Side-chain swaps in a minibinder against a Bacteroides PepSY-like protein

The target was a PepSY-like domain-containing protein from Bacteroides.

Target sequence: MKKLRTLLWAMALCMPLSALAGYAPAKVQAALKTMYPEATDIAWSRENNYYVADFITNGYETDVWLDTNANWIMTLTDLESTDTLSPAVYNAFAMGEYAAGQVEDVTQATFPKRPTVIVIEVGQQNMDIKYQLFYATDGTLIQAVNMGYGDGKLWPDTFNF

Starting binder sequence: LFFLFRSYLAFRRDLYRYYYRLYKRSRDRLRRSGGSSPSDYFTYLDFKRRYKAERRAYLAALA

Folding the sequences together gives this model.
């Protein structure tokens, strides 16, 4: 019994992160491998009728969303901060009414057939205000959403402006 | 078997993935509350910030 418990602990510590996060069907995994042949240490999750691959590529945390038929739906890239934004988007944010808040997240959303969107999450010191700001790459503010204390999760239909 | 051979990279990866799970769990709890719990919100932010810090440390170890 002690040897079995020790072995189970050792197996848990040695397990790859993908085994801890769940699995996707082979067809979905193959589609991701075609898109990102160098990707390693992929953590899979199920989000309703989507599969999401979470891994690091080109120095960024990346979430690739695929449907149950292995079609690519969107890629969410965590840019960390506003530092890598184009001047158009950075200036639009910096000169806008939300620039005084604390930037909590900067996400680039890319799609097969839709324009790229930059999402800036800005928290306020008061407890009732969190905004998601959706920018076109030319700096146009498409939408600002007051999320309150919501998690700000980005779904494929979030981008159906 | 606690003394399993581990590289520094494997340690950093396991650690940031651990905080990833805590961050996701706290986010799911916050979502269930419909955004009505300030304490759940600040717990979620704390785990998100910790997760991003550990991810940054892993990226630095890769460089």
């Amino acid at each position: 019994m002690k040897k079995l418990r020790t072995l189970l602990w050792a197996m848990a510590l040695c397990m790859p992160l993908s085994a801890l996060a769940g699995y996707a069907p082979a067809k979905v995994q193959a589609a991701l491998k075609t898109m990102y042949p160098e990707a390693t240490d992929i953590a899979w999750s199920r989000e309703n009728n989507y599969y999401v691959a979470d891994f690091i590529t080109n120095g960024y945390e990346t979430d690739v969303w695929l449907d149950t038929n292995a079609n690519w739906i969107m890629t969410l890239t965590d840019l960390e901060s506003t530092d890598t934004l184009s001047p158009a988007v950075y200036n639009a944010f910096a000169m806008g009414e939300y620039a005084a808040g604390q930037v909590e997240d900067v996400t680039q959303a890319t799609f097969p057939k839709r324009p790229t969107v930059i999402v800036i999450e800005v928290g306020q010191q008061n407890m009732d205000i969190k905004y998601q700001l959706f920018y076109a790459t030319d700096g146009t503010l498409i939408q600002a959403v007051n999320m309150g204390y919501g998690d700000g999760k980005l779904w494929p239909d979030t981008f159906n402006f | 078997l606690f003394f399993l051979f581990r590289s520094y990279l494997a340690f950093r990866r396991d650690l940031y993935r651990y905080y990833y799970r805590l961050y996701k769990r706290s986010r799911d709890r916050l979502r269930r509350s419909g955004g009505s719990s300030p304490s759940d919100y600040f717990t979620y932010l704390d785990f998100k910030r910790r997760y991003k810090a550990e991810r940054r440390a892993y990226l630095a170890a890769l460089a």

All structures and binding outcomes described here were computed, and none was measured.

The first mutant, L1→A + R55→K, was predicted to be harmful. Binder L1 had no stable contact, whereas R55 lay against target E61 and formed salt bridges with target D78 and E80. The mutant could not be placed reliably on the target. Lysine may span these carboxylates less well than arginine, but neither swap was tested alone, and both were dropped.

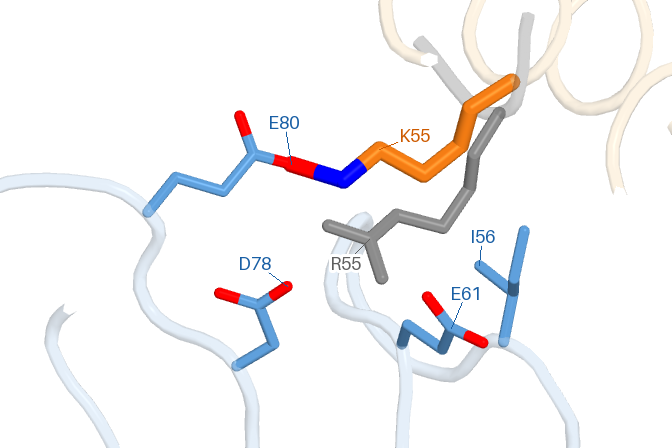
Binder R55→K near target I56, E61, D78 and E80, with the old side chain gray, the new one orange and target residues blue. These views use one predicted model apiece and draw its polar contacts as dashes; the text goes by what most predictions agree on, which may be fewer bonds.

R13→Y, in the first helix, ranked higher and became the best design so far. Tyrosine still lay against target D41, exchanging a salt bridge for a hydrogen bond, so a positive charge seemed unnecessary here. The binder also shifted, costing R17 its bonds to the target's D41 backbone and D54 side chain.

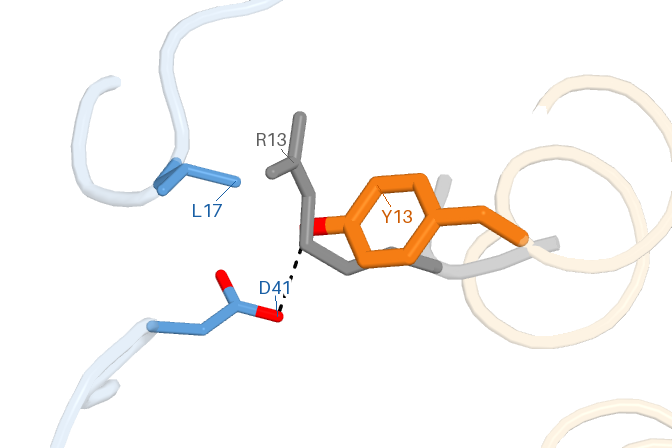
Binder R13→Y with target L17 and D41.

Y16→W was favored by the calculation and retained. Both rings rested on target I56, and the larger indole may have covered this hydrophobic side chain better. Binder R17 regained its salt bridge to target D54, while binder Y20 lost a hydrogen bond to it.

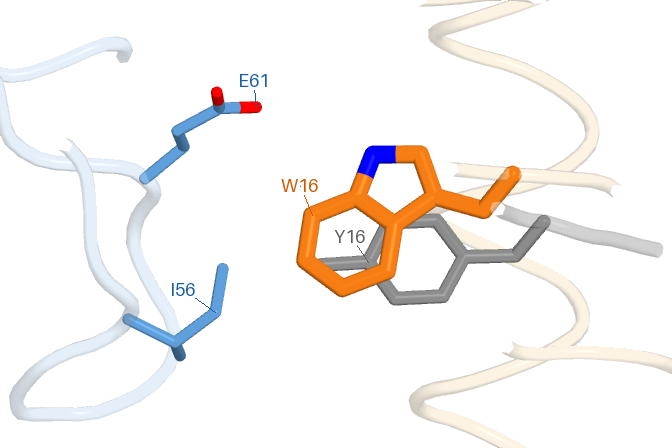
Binder Y16→W with target I56 and E61.

F42→Y, in the second helix, was computed to be favorable and was carried forward. Phenylalanine had touched target D128, whereas tyrosine settled against target Y149, its hydroxyl perhaps suiting these polar surroundings. Binder L45 also came into contact with target E104, and binder R56 paired with target E80.

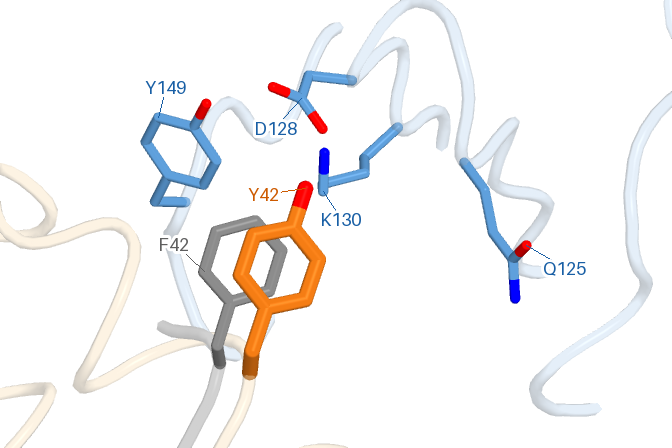
Binder F42→Y with target Q125, D128, K130 and Y149.

G35→H, in the loop between the helices, ranked lower and was discarded. Glycine had only grazed target Y149 and G150, while histidine pressed against both and against D151. The binder shifted, and its L45 left target E104. The loop may have needed glycine's small size or flexibility more than added contact.

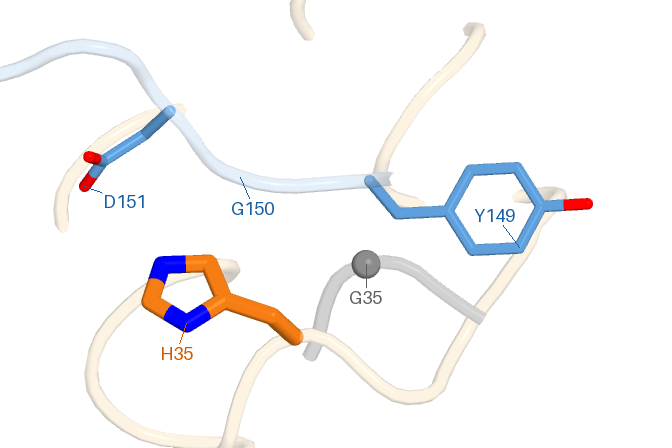
Binder G35→H with target Y149, G150 and D151.

The calculation strongly disfavored P38→F. Proline, near the start of the second helix, sat against target Y149, and phenylalanine reached D128 as well. Binder L45 again lost target E104, and binder K48 came near the like charge of target K130. The ring may have been too bulky, and proline was kept.

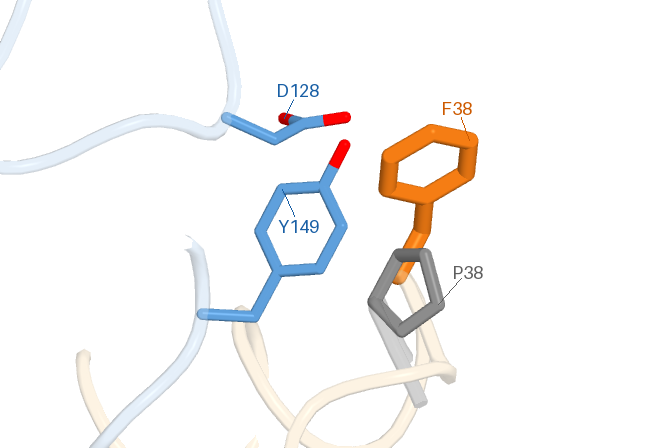
Binder P38→F with target D128 and Y149.

P38→L also ranked lower, though less severely, and was set aside. Leucine preserved the contact with target Y149, but binder L45 once more lost target E104. Both replacements suggested that proline's compact, rigid shape suited this version of the binder.

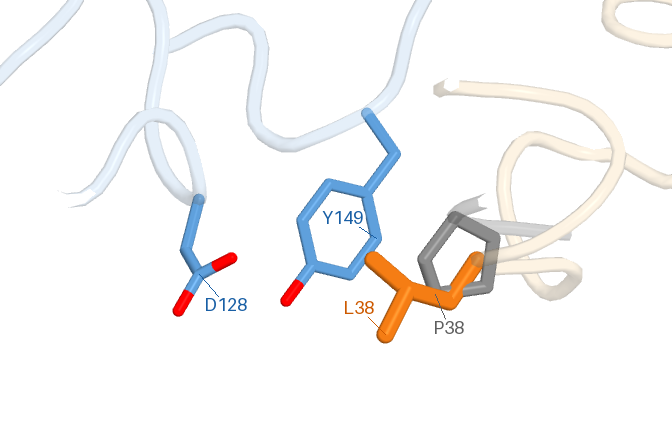
Binder P38→L with target D128 and Y149.

W16→R was predicted to be very harmful and was rejected. Tryptophan had covered target I56, and with arginine no reliable binding arrangement emerged. Together with the earlier gain over tyrosine, this suggested that the site called for a broad hydrophobic face, despite the target's many acidic residues.

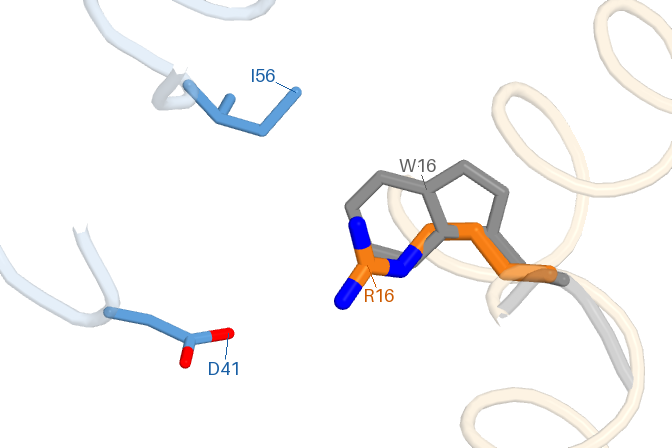
Binder W16→R, overlaid on the earlier design's pose, with target D41 and I56.

K48→H ranked far lower, so lysine stayed. In the second helix it had formed salt bridges with target D105 and E121, and without it the binder's position became uncertain. Histidine is shorter and mostly uncharged at neutral pH, so it probably could not serve this acidic pair.

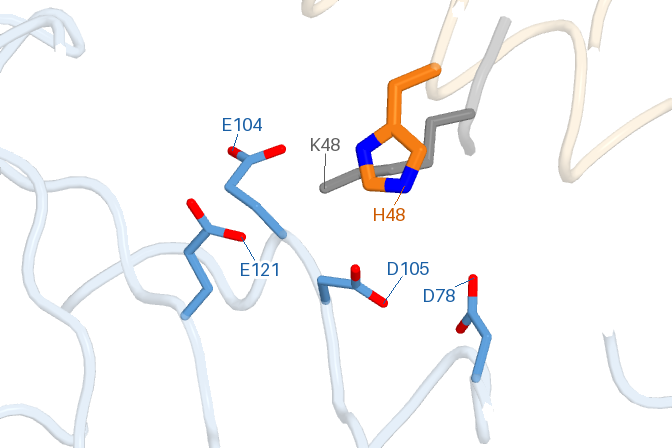
Binder K48→H with target D78, E104, D105 and E121.

D14→F + L45→R was predicted to be helpful, giving a new best design so far. Binder position 14, previously without a stable contact, now lay against target M15. Position 45 exchanged leucine's contact with target E104 for a salt bridge to target D128. The binder shifted, so that its Y13 and R17 hydrogen-bonded to the target's D41 backbone and its W16 reached target E61. Both new pairings were chemically well matched, but their contributions could not be separated.

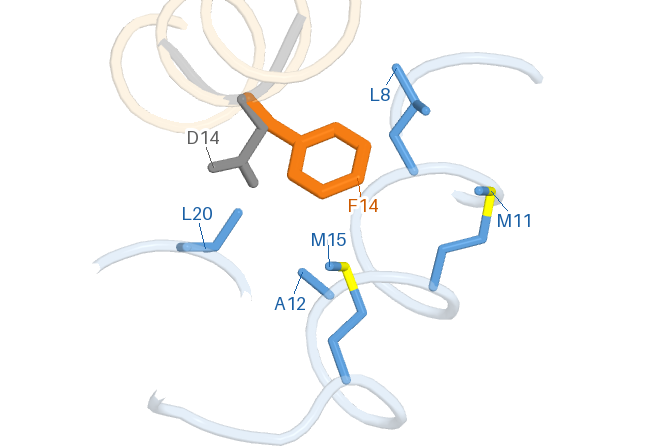
Binder D14→F with target L8, M11, A12, M15 and L20, the old binder overlaid on the new pose.

G35→M + L59→F was computed to be strongly unfavorable and was dropped. Methionine in the loop met target G150, and phenylalanine took over leucine's contact with target I56. The binder moved, its Y13 losing the packing and backbone bond at target D41 and its W16 losing target E61. Added bulk at either site may have unseated the first helix.

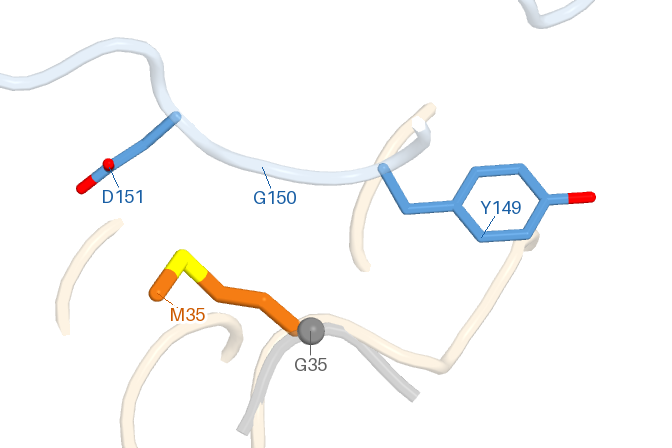
Binder G35→M with target Y149, G150 and D151, the old binder overlaid on the new pose.

R27→L was disfavored by the calculation and not retained. Arginine, in the first helix, lay against target D151 and K153, while leucine touched only D151. The swap removed a like-charge encounter with K153, but the binder shifted and lost the same Y13 and W16 contacts as the preceding mutant. Arginine's reach, or its charge beside D151, may have outweighed any repulsion.

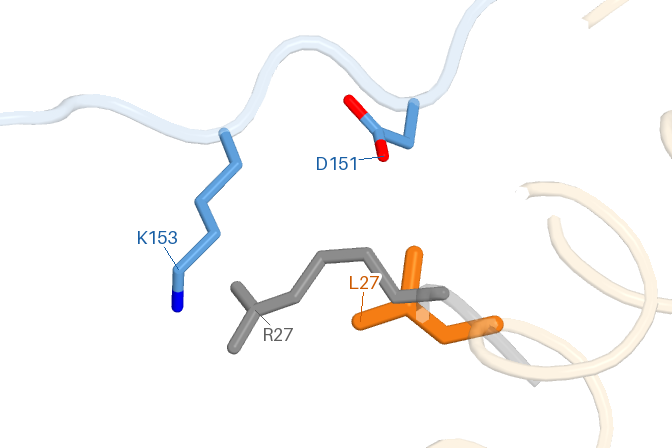
Binder R27→L with target D151 and K153.

Y20→K + P38→L ranked higher, and both swaps entered the best design so far. Tyrosine had merely rested on target D54, whereas lysine formed salt bridges with target D54, E61 and D63. Leucine maintained the contact with target Y149, and binder K52 gained a hydrogen bond to the target's E104 backbone. Since P38→L alone had ranked lower, lysine's fit to the acidic cluster was the likelier cause, although that earlier test used a different background.

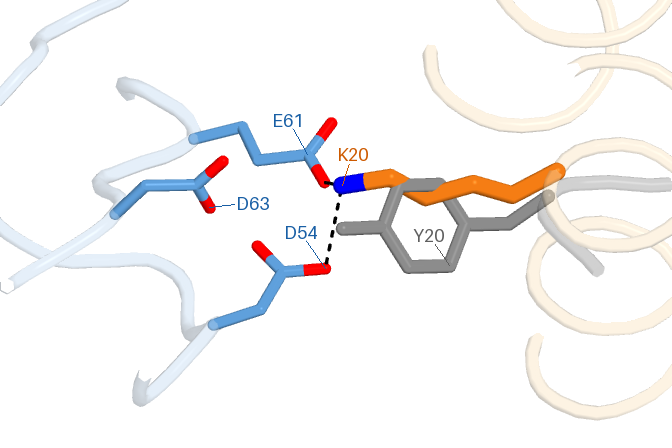
Binder Y20→K with target D54, E61 and D63.

K24→M + G35→H was predicted to be harmless, but offered no gain and was not adopted. Binder position 24 gave up its salt bridge to target E47, with methionine only brushing S45 and E47. Histidine touched target G150 and hydrogen-bonded to D151, while binder R31 and Y42 stopped packing against target D151 and D128, respectively. Gains and losses may have offset one another.

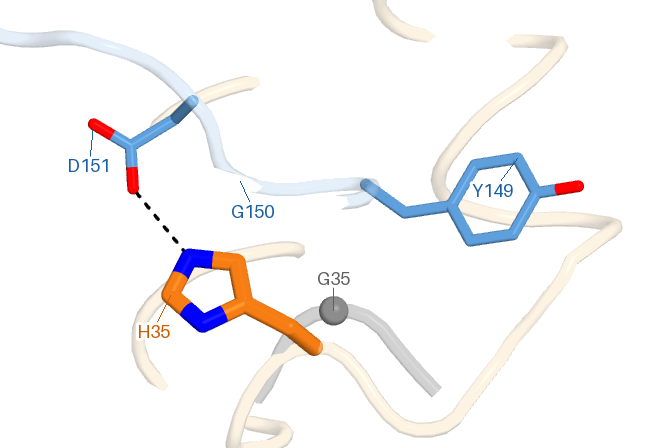
Binder G35→H with target Y149, G150 and D151.

K24→M + S39→D was computed to be about neutral, leaving the best design so far unchanged. The salt bridge to target E47 was again lost, and neither serine nor aspartate at binder position 39 held a stable contact. The two K24→M mutants suggested that this bridge was dispensable, though the swap was never tested alone.

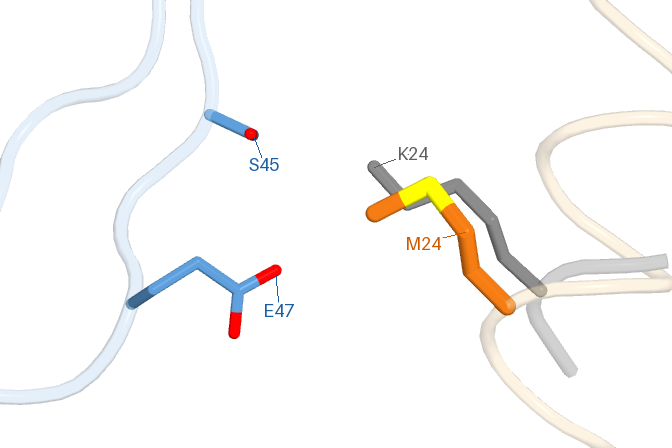
Binder K24→M with target S45 and E47.

L1→M + L30→F ranked much lower and was discarded. Binder position 1 made no lasting contact with either side chain. In the first helix, leucine 30 had fitted against target G150 and D151, whereas phenylalanine met target M127 and K130 in a shifted pose. The larger ring was the more plausible cause, but it was not isolated.

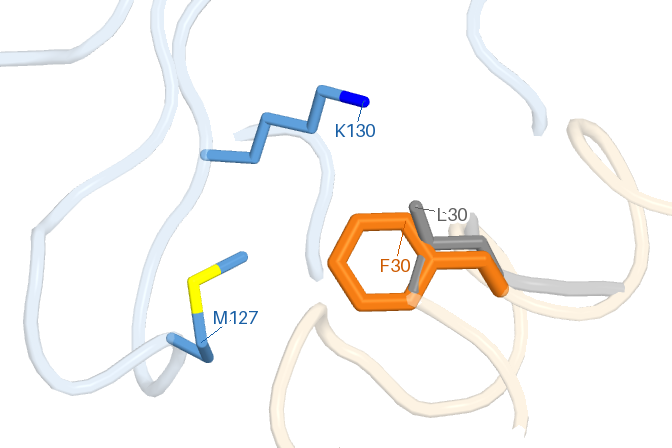
Binder L30→F with target M127 and K130, the old binder overlaid on the new pose.

The best design overall carried R13→Y + D14→F + Y16→W + Y20→K + P38→L + F42→Y + L45→R. It ranked far higher than the starting binder, and its interface was predicted with confidence.

Final binder sequence: LFFLFRSYLAFRYFLWRYYKRLYKRSRDRLRRSGGSSLSDYYTYRDFKRRYKAERRAYLAALA

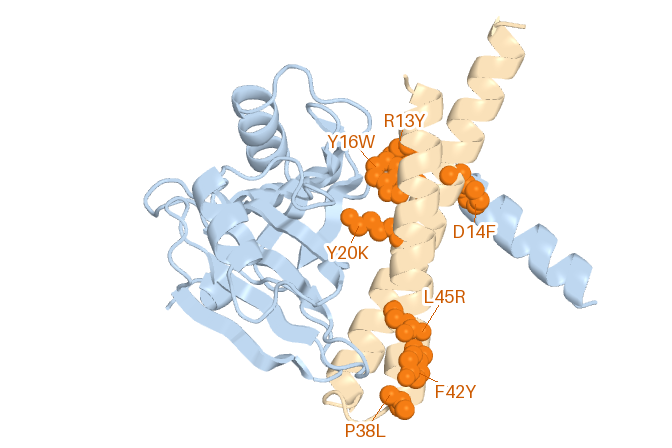
The final complex, with the target pale blue, the binder pale orange and side chains that differ from the start shown as orange spheres.

Overall, the predictions favored long, positively charged binder side chains facing the target's acidic groups. These were K20 at target D54, E61 and D63, R17 at target D54, R45 at target D128, K48 at target D105 and E121, K52 at target D105, and R55 at target E61 and D78. Of these, only K48 was tested by a single swap.

The predictions also favored aromatic residues at particular binder positions: tryptophan at 16 over target I56, tyrosine at 13 beside target D41, and tyrosine at 42, which ended up hydrogen-bonded to target D128. Binder Y41, Y44 and Y51 contributed contacts but were never varied, and F14 had no steady contact in the final model. Around target Y149 to K153, the preferred design kept a long arginine at binder position 27, leucine at 30, glycine at 35 and a nonaromatic residue at 38.

The calculation argued against arginine at binder position 16, histidine at 48, leucine at 27 and phenylalanine at 38. Added bulk at 30, 35 or 59 also brought no predicted benefit, although that evidence came largely from paired swaps.